Engineer: The site on this transmembrane protein from Paraglaciecola mixes leucines and aromatic rings with lysines and arginines. How does a small helical binder cover the oily parts while satisfying the polar groups beside them? The sequence of the target is: MSDLIKVYKANKAQRKFRKWLFQCAILLSYIVVSQWALAQEELSKERKLKAAYLLNFTKYMSWPTDSGANNDFQLCIQSDQPFFEFMQALVARHNQGNNKMHIAIGHVQEEPLCHMAYFQSSIEQPLVQIRRAVVVLESTNVKQANSAIRFYTQEQRVRFEFDLAQLARVDVIVSSELLKLARIAR

The starting design, a 63-residue minibinder, is: SEEAQELIEEIIEALEEEDFDEAVELAKELKEEFGLGAFSMLIFMAEILDLDPDALREAKEAE

In silico complex, binder last:
């Protein structure tokens, strides 16, 4: 058996293997580009601002009679996935910083107890899960349930409103600094 | 109040336009009317929105 036949077969196998590796590398690059494209899709300024307000609310509210053992602030979110993931990223940054309070974020339907619950769409949760929470609704959903905080749009700007009667039903302390910034519902 | 929220949005817009002098002037107005905690809230919001809050931080410390 000549060594030339062994070399020829080895070179042919090497070229097939390199071609296959090249095709796998192209396929992997499409997967990576697709993941980067999804990660590059940003929320609107309006939705980012609502996320910023939600985190500010957690910083200026406290529960003096909280029976929670770990002192976590439980933030519950009902929303589409892009908004939830944006909130998760913000909460992770908050928790890694030198902040006094740790935030635990979860889906409303998965959490038995919430300090704050945001609903982007209709409320489908049992009242017992939300009765002790500060409920934050969009203005389009206010007719479905009473809320302590309501987002609305005025002149293409994000606004929020506090319902003091609903806040009084929750055992929560709201800072005077936050109250001064809010519109108070009647 | 709605006035406070209007100022907040104007300050955010000024930061987006990189008009840091206007942002600081409006933030001083917000602080005068609604208190010192307003600066801290604005700085936090700017950080979340990936805006440069340094002019606001300097103004807060100067006061």
């Amino acid at each position: 058996m000549s060594d030339l036949i062994k070399v020829y077969k080895a070179n042919k196998a090497q070229r097939k293997f390199r071609k296959w590796l090249f095709q796998c590398a192209i396929l992997l690059s499409y997967i990576v580009v697709s993941q980067w494209a999804l990660a590059q899709e940003e929320l609107s300024k309006e939705r980012k601002l609502k996320a910023a307000y939600l985190l500010n609310f957690t910083k200026y509210m406290s529960w003096p009679t909280d029976s929670g053992a770990n002192n976590d602030f439980q933030l519950c979110i009902q929303s589409d996935q892009p908004f939830f993931e944006f909130m998760q990223a913000l909460v992770a940054r908050h928790n890694q910083g030198n902040n006094k309070m740790h935030i635990a974020i979860g889906h409303v339907q998965e959490e038995p107890l919430c300090h704050m619950a945001y609903f982007q769409s209709s409320i489908e949760q049992p009242l017992v899960q939300i009765r002790r929470a500060v409920v934050v609704l969009e203005s389009t959903n206010v007719k479905q349930a009473n809320s302590a905080i309501r987002f609305y749009t005025q002149e293409q700007r994000v606004r929020f409103e506090f319902d003091l009667a609903q806040l009084a039903r929750v055992d929560v302390i709201v800072s005077s600094e936050l109250l001064k910034l809010a519109r108070i519902a009647r | 109040s709605e006035e406070a929220q209007e100022l907040i949005e104007e300050i955010i817009e000024a930061l987006e336009e990189e008009d840091f002098d206007e942002a600081v002037e409006l933030a001083k107005e917000l602080k005068e009317e609604f208190g010192l905690g307003a600066f801290s809230m604005l700085i936090f919001m700017a950080e979340i929105l990936d805006l440069d809050p340094d002019a606001l931080r300097e103004a807060k410390e100067a006061e």

Analyst: All the structures and binding effects here are computed, and none is measured. The binder begins by presenting its first and third helices. The first runs along the target's L181 and the strand that includes R157, R159 and F160. The third lays M41, F44, M45, I48 and L49 against a target helix running through K48 to Y60.

Engineer: The starting design is our parent, the design each trial is built on and compared with. What does S40A do in the third helix?

Analyst: It ranks worse. Serine and alanine alike only graze the target's Y60, while the binder's I8 loses its packing against target L181. The hydroxyl may help position the helix, but the local contacts don't explain the decline.

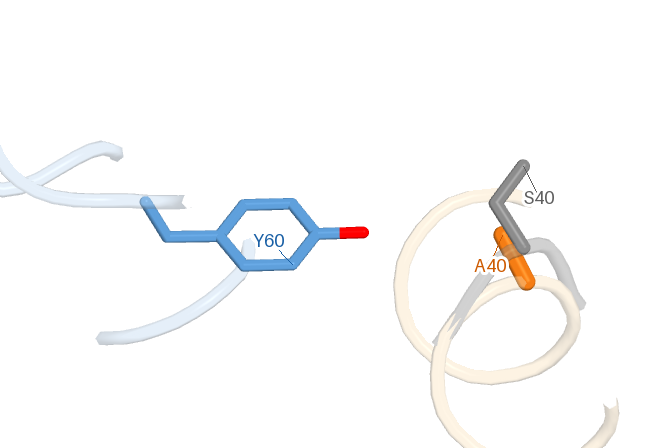
S40A beside target Y60, with the old side chain in gray, the new one in orange and target residues in blue. Only one of the repeated predictions is pictured each time, with dashes for its possible hydrogen bonds; the text goes by what most predictions agree on, which may be fewer bonds.

Engineer: How does Q5E fare in the first helix?

Analyst: Predicted binding is far weaker, and the complex has no reliable arrangement. The binder's Q5 lies against target R159 and F160 and hydrogen-bonds to the backbone of F160 and L181. Glutamate has nearly the same shape, but it cannot donate a hydrogen bond and brings a charge that is costly to bury. Either could account for the loss.

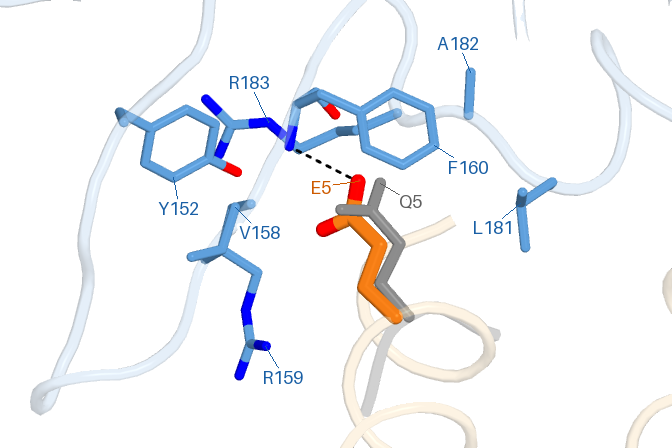
Q5E among target R159, F160, L181 and their neighbours.

Engineer: What about F44I/M45R, side by side in the third helix?

Analyst: The pair is far inferior by the score, with no dependable pose. In the parent, F44 covers the target's L55, N56 and K59, and M45 rests on target Y53. Isoleucine has less reach than the ring, and arginine puts a charge where a nonpolar chain was. Both are plausible costs, and this trial cannot separate them.

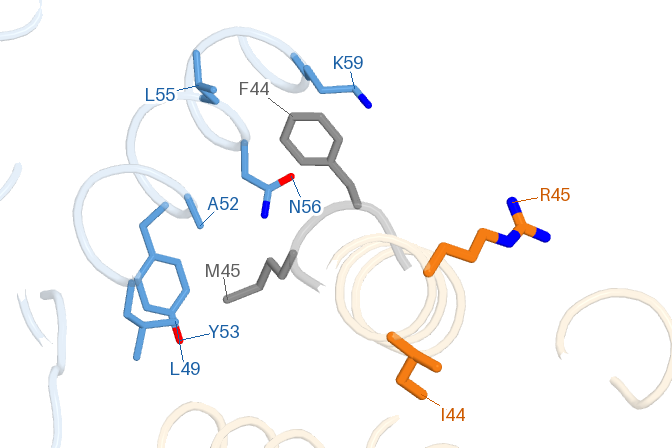
F44I/M45R laid onto the earlier design's pose, near target Y53, L55, N56 and K59.

Engineer: And S1W/E2K, at the amino terminus?

Analyst: That variant ranks worse. The binder's S1 makes backbone-to-backbone hydrogen bonds with target K180, L181 and A182, while E2 hydrogen-bonds to target Y152 and forms a salt bridge with R183. Neither replacement keeps a steady contact.

Elsewhere, binder F34 reaches target K180 and L181, I8 leaves L181, and I48 trades target L55 for F86. The new packing apparently does not repay the lost terminal anchor. Lysine near an arginine is a natural suspect, though the bulky tryptophan may also contribute.

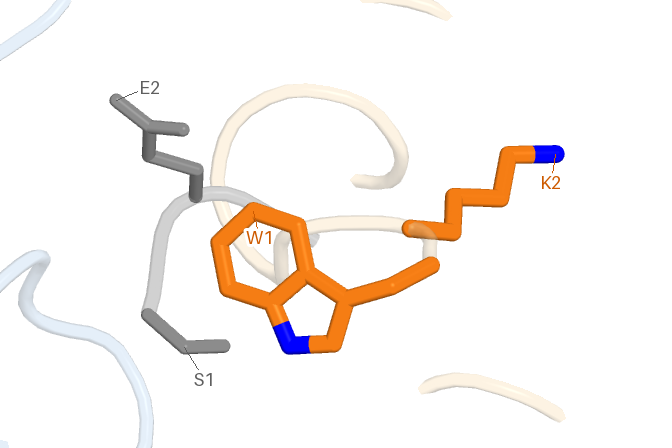
S1W/E2K, with the old binder laid onto the new pose and no target residue close enough to be drawn.

Engineer: E10P puts a proline into the first helix. What happens?

Analyst: It ranks about level with the parent. The glutamate only brushes target R157, whereas proline packs against it. The binder also gains packing of Q5 on target L181, I8 on Y53 and F34 on K180, while its E16 stops packing on target K45. Proline usually strains a helix, so the gains may offset a cost. The parent stays as it is.

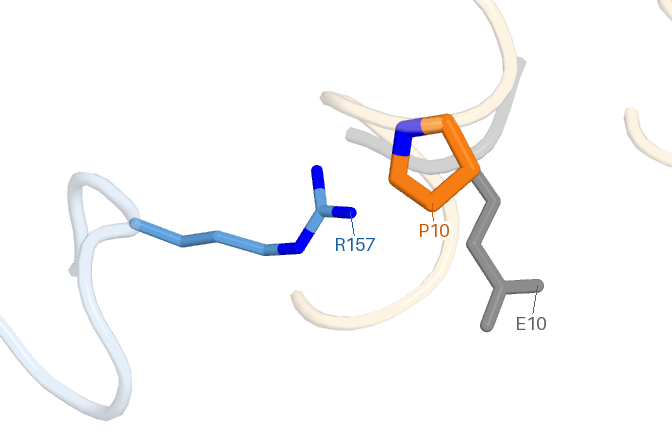
E10P next to target R157.

Engineer: What does S1N do as a single substitution?

Analyst: Predicted binding is weaker. Asparagine keeps the backbone hydrogen bonds to target L181 and A182 and packs against L181, but the bond to K180 disappears. This suggests that the terminus depends on close backbone alignment, which a small side chain may accommodate more easily.

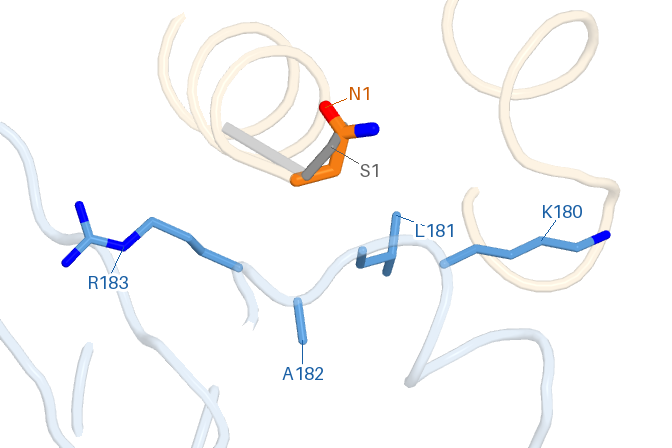
S1N alongside target K180, L181, A182 and R183.

Engineer: Further into the first helix, how does I8K compare?

Analyst: It ranks far worse, and no convincing complex emerges. The binder's I8 sits against target L181, one branched hydrocarbon on another. Lysine offers some hydrocarbon too, but its charged tip needs water or a polar partner, which this patch probably cannot supply.

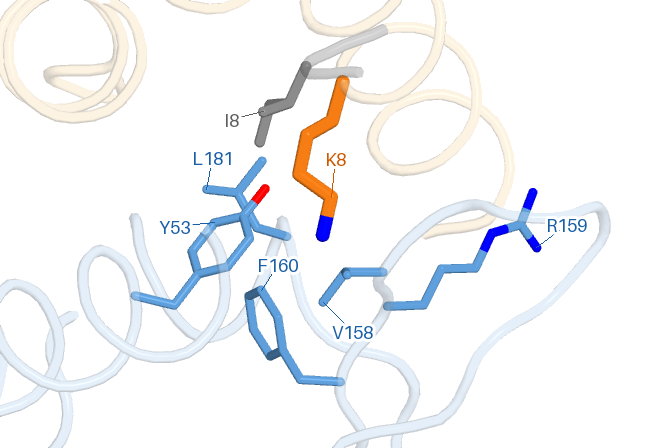
I8K near target Y53, F160 and L181.

Engineer: What is the result for M41T in the third helix?

Analyst: By the score it is far inferior, and its placement on the target is uncertain. The binder's M41 extends to target N56, Y60 and L181, spanning separate helices. Threonine is short, polar and branched near the backbone, so it likely leaves that largely nonpolar space unfilled.

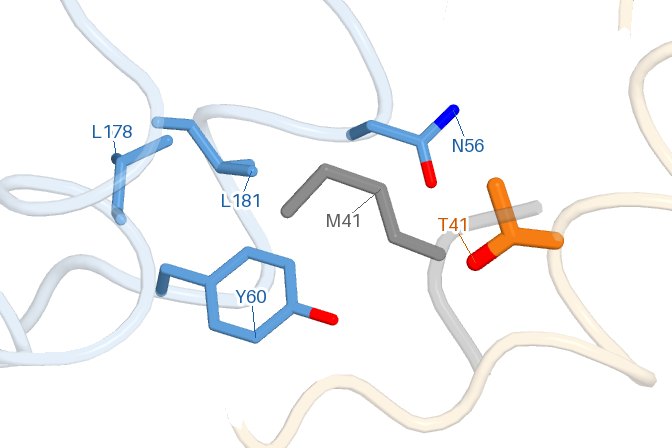
M41T facing target N56, Y60, L178 and L181.

Engineer: Back in the first helix, what about Q5M?

Analyst: It ranks worse. Methionine packs on target Y53, R159, F160 and L181, and the binder's M45 gains contact with target N56. However, the glutamine's hydrogen bonds are gone. The binder's S1 also loses its backbone bonds to target L181 and A182, and E2 stops packing on R183. I infer that the amide helps hold the whole terminus in register, a job that extra nonpolar contact cannot replace.

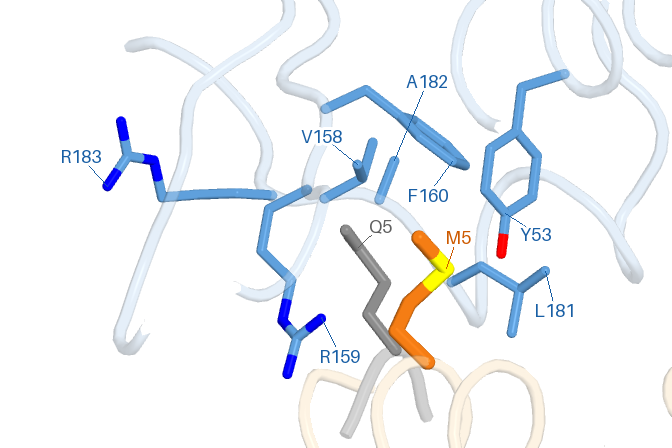
Q5M surrounded by target Y53, R159, F160 and L181.

Engineer: And Q5G, which removes that side chain?

Analyst: Predicted binding is much weaker. Glycine scarcely reaches target L181, and the binder's E2 again loses its packing on R183. Glycine also tends to loosen a helix. Taken together, the substitutions here suggest that the position needs both neutral bulk and hydrogen bonding. Methionine supplies the bulk and suffers less than glycine or charged glutamate, while glutamine supplies both.

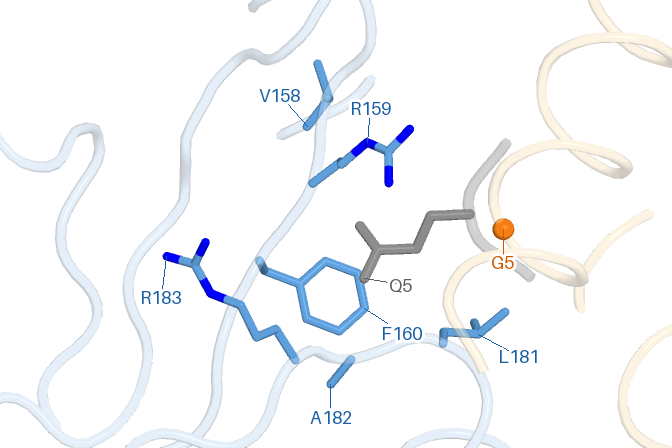
Q5G opposite target R159, F160 and L181.

Engineer: Next door, E6D shortens an acidic side chain. How does it fare?

Analyst: It is essentially unchanged by the score. The binder's E6 lies close to the like charge of target E155, whereas aspartate forms a salt bridge with target R159. That looks helpful, but water competes for exposed charges and aspartate suits helices less well, which may cancel the benefit. The parent keeps E6.

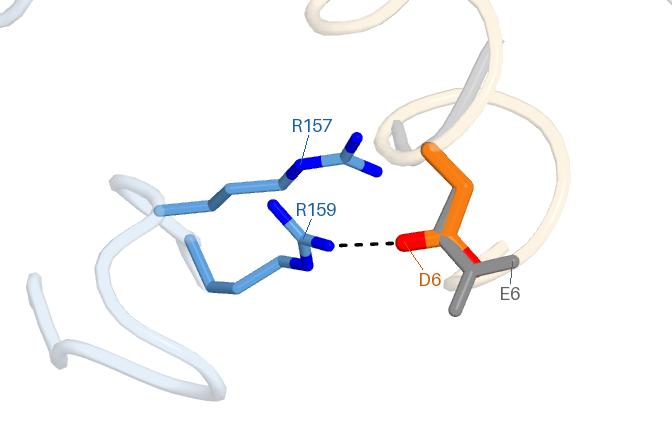
E6D near target R157 and R159.

Engineer: A4L/L49A enlarges one binder side chain and trims another. What comes of it?

Analyst: Predicted binding is far weaker, without a trustworthy pose. The binder's A4 fits against target L181, where leucine might be crowded. The binder's L49 packs on the target's K48 and L49, which alanine may be too short to reach. Either substitution, or both, could be responsible.

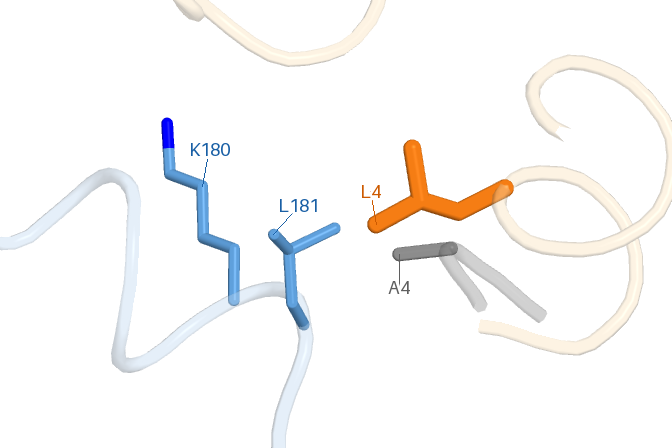
The A4L substitution of the pair, beside target K180 and L181.

Engineer: What about L49Y alone, at the end of the binder's third helix?

Analyst: This ranks far worse, and the binder finds no well-defined position. Its leucine normally meets the target's K48 and L49 with a compact nonpolar surface. Tyrosine is longer, flatter and tipped with a hydroxyl, so a poor fit is a reasonable inference, although no new contacts are reliable enough to confirm it.

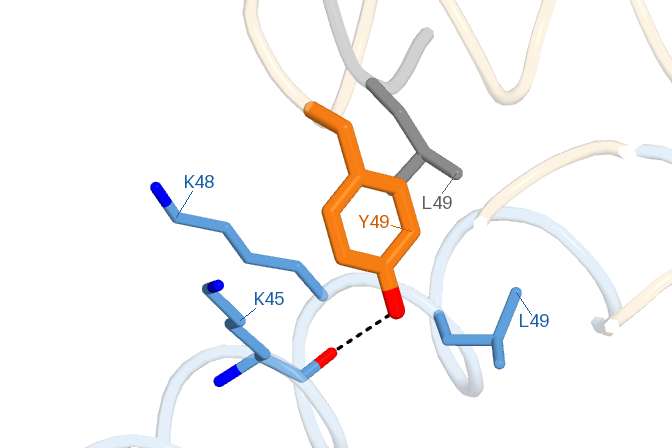
Binder substitution L49Y near the target's K45, K48 and L49.

Engineer: How does E10Q, removing a charge from the first helix, compare?

Analyst: Predicted binding is about the same, so the parent is retained. Glutamine, like glutamate, makes only glancing contact with target R157. Since proline is tolerated too, this position seems to contribute little through its charge in this parent.

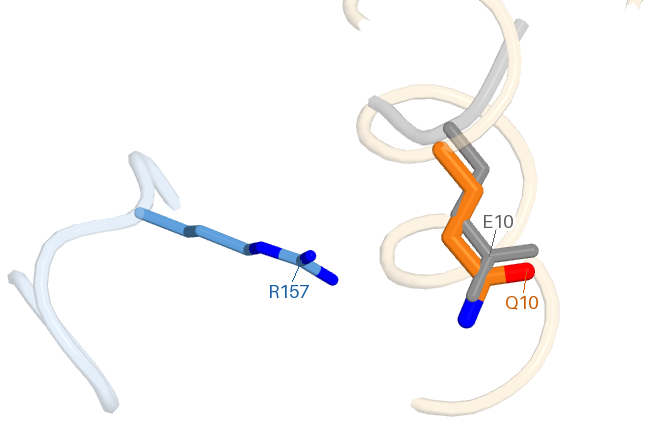
E10Q beside target R157.

Engineer: What does M41F do in the third helix?

Analyst: It is superior by the score and becomes the new parent. Phenylalanine keeps methionine's contacts with target N56, Y60 and L181 and adds Y53, F57 and L178. Its backbone also hydrogen-bonds to N56 and Y60. A broad nonpolar ring appears to fill this aromatic and leucine-lined pocket more completely, which fits the poor result with threonine.

The neighbours adjust as well. Binder F44 leaves target L55 and N56 and gains Y60, while M45 and I48 pick up N56. The binder's E16 loses its packing on target K45.

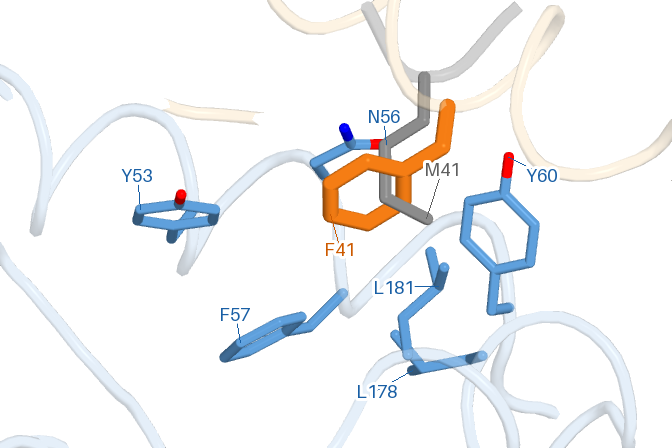
M41F among target Y53, N56, F57, Y60, L178 and L181.

Engineer: With F41 carried forward, how does I12Q/F44Y fare?

Analyst: Against the new parent it ranks far worse, and the pose is unreliable. The binder's I12 only skims the target's L49, but it may support the binder's own fold, where glutamine could be disruptive. F44 lies on target K59 and Y60, and tyrosine adds a hydroxyl that must be accommodated. Neither substitution can be blamed individually.

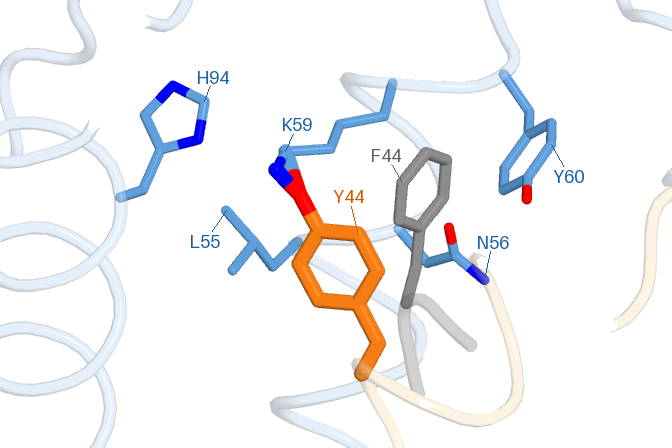
The F44Y substitution of the pair, near target L55, N56, K59, Y60 and H94.

Engineer: And F44N/I48L, both in the third helix?

Analyst: Predicted binding is stronger, and both substitutions are carried forward. Asparagine gives up the ring's contact with target Y60, keeps K59, and both packs against and hydrogen-bonds to N56. Leucine retains isoleucine's packing on target A52, L55 and N56, but loses L90 and a backbone hydrogen bond to R93. The binder's L49 gains packing on the target's L49.

An amide partner for target N56 may be useful, and leucine generally suits a helix better than isoleucine, but the credit belongs to the pair. Evidently the binder does not require a ring at position 44 in this setting.

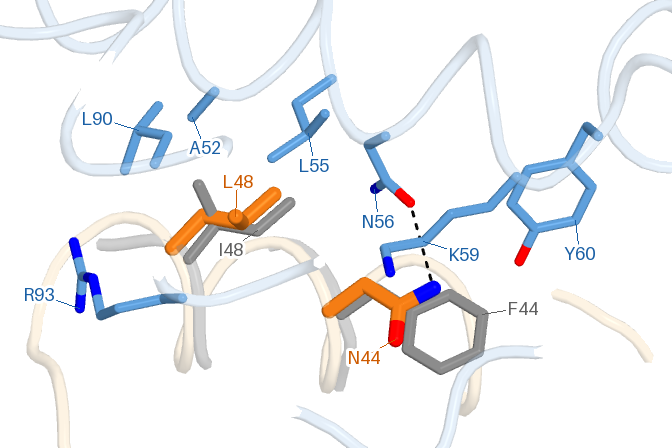
F44N/I48L facing target A52, L55, N56, K59, Y60, L90 and R93.

Engineer: Which design is best overall?

Analyst: The one carrying M41F/F44N/I48L. It ranks far better than the start and has a confidently predicted interface. Its sequence is: SEEAQELIEEIIEALEEEDFDEAVELAKELKEEFGLGAFSFLINMAELLDLDPDALREAKEAE

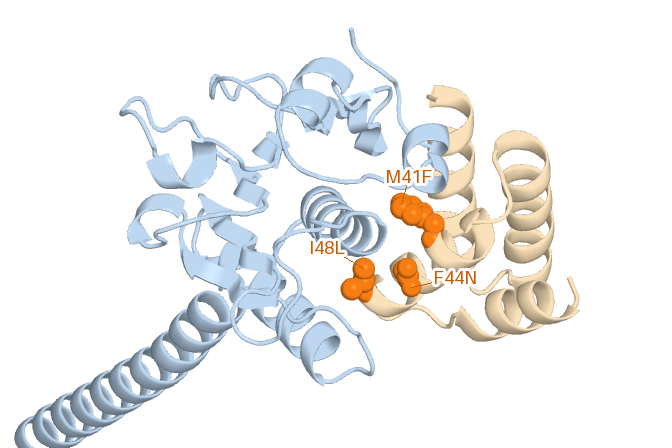
The whole final complex, with the target in pale blue, the binder in pale orange and side chains that differ from the start as orange spheres.

Engineer: So what does this target want from a binder?

Analyst: The predictions favor a large aromatic side chain at binder position 41, filling the pocket lined by target Y53, F57, Y60, L178 and L181. They also favor a closely aligned first helix, with small S1 against the target backbone, the Q5 amide bonding to the backbone of target F160 and L181, and nonpolar I8 on L181. Along the third helix, they favor N44 and L48 together around target N56, with leucine kept at binder position 49. The binder's A4 and M45 add nonpolar packing, though neither is changed alone.

Acidic residues complement the basic rim in the final model: binder E2 pairs with target R183, E9 with R159, E10 and E13 with R157, E16 with K45, and D50 with R93. Even so, the substitutions tried at binder positions 6 and 10 make little predicted difference.

The predictions disfavor a charge at binder position 5 or 8, loss of the amide at 5, a short polar residue at 41, tyrosine at 49, larger residues at 1 and alanine at 40. Extra packing is not enough when it comes at the expense of well-placed hydrogen bonds to the target's backbone.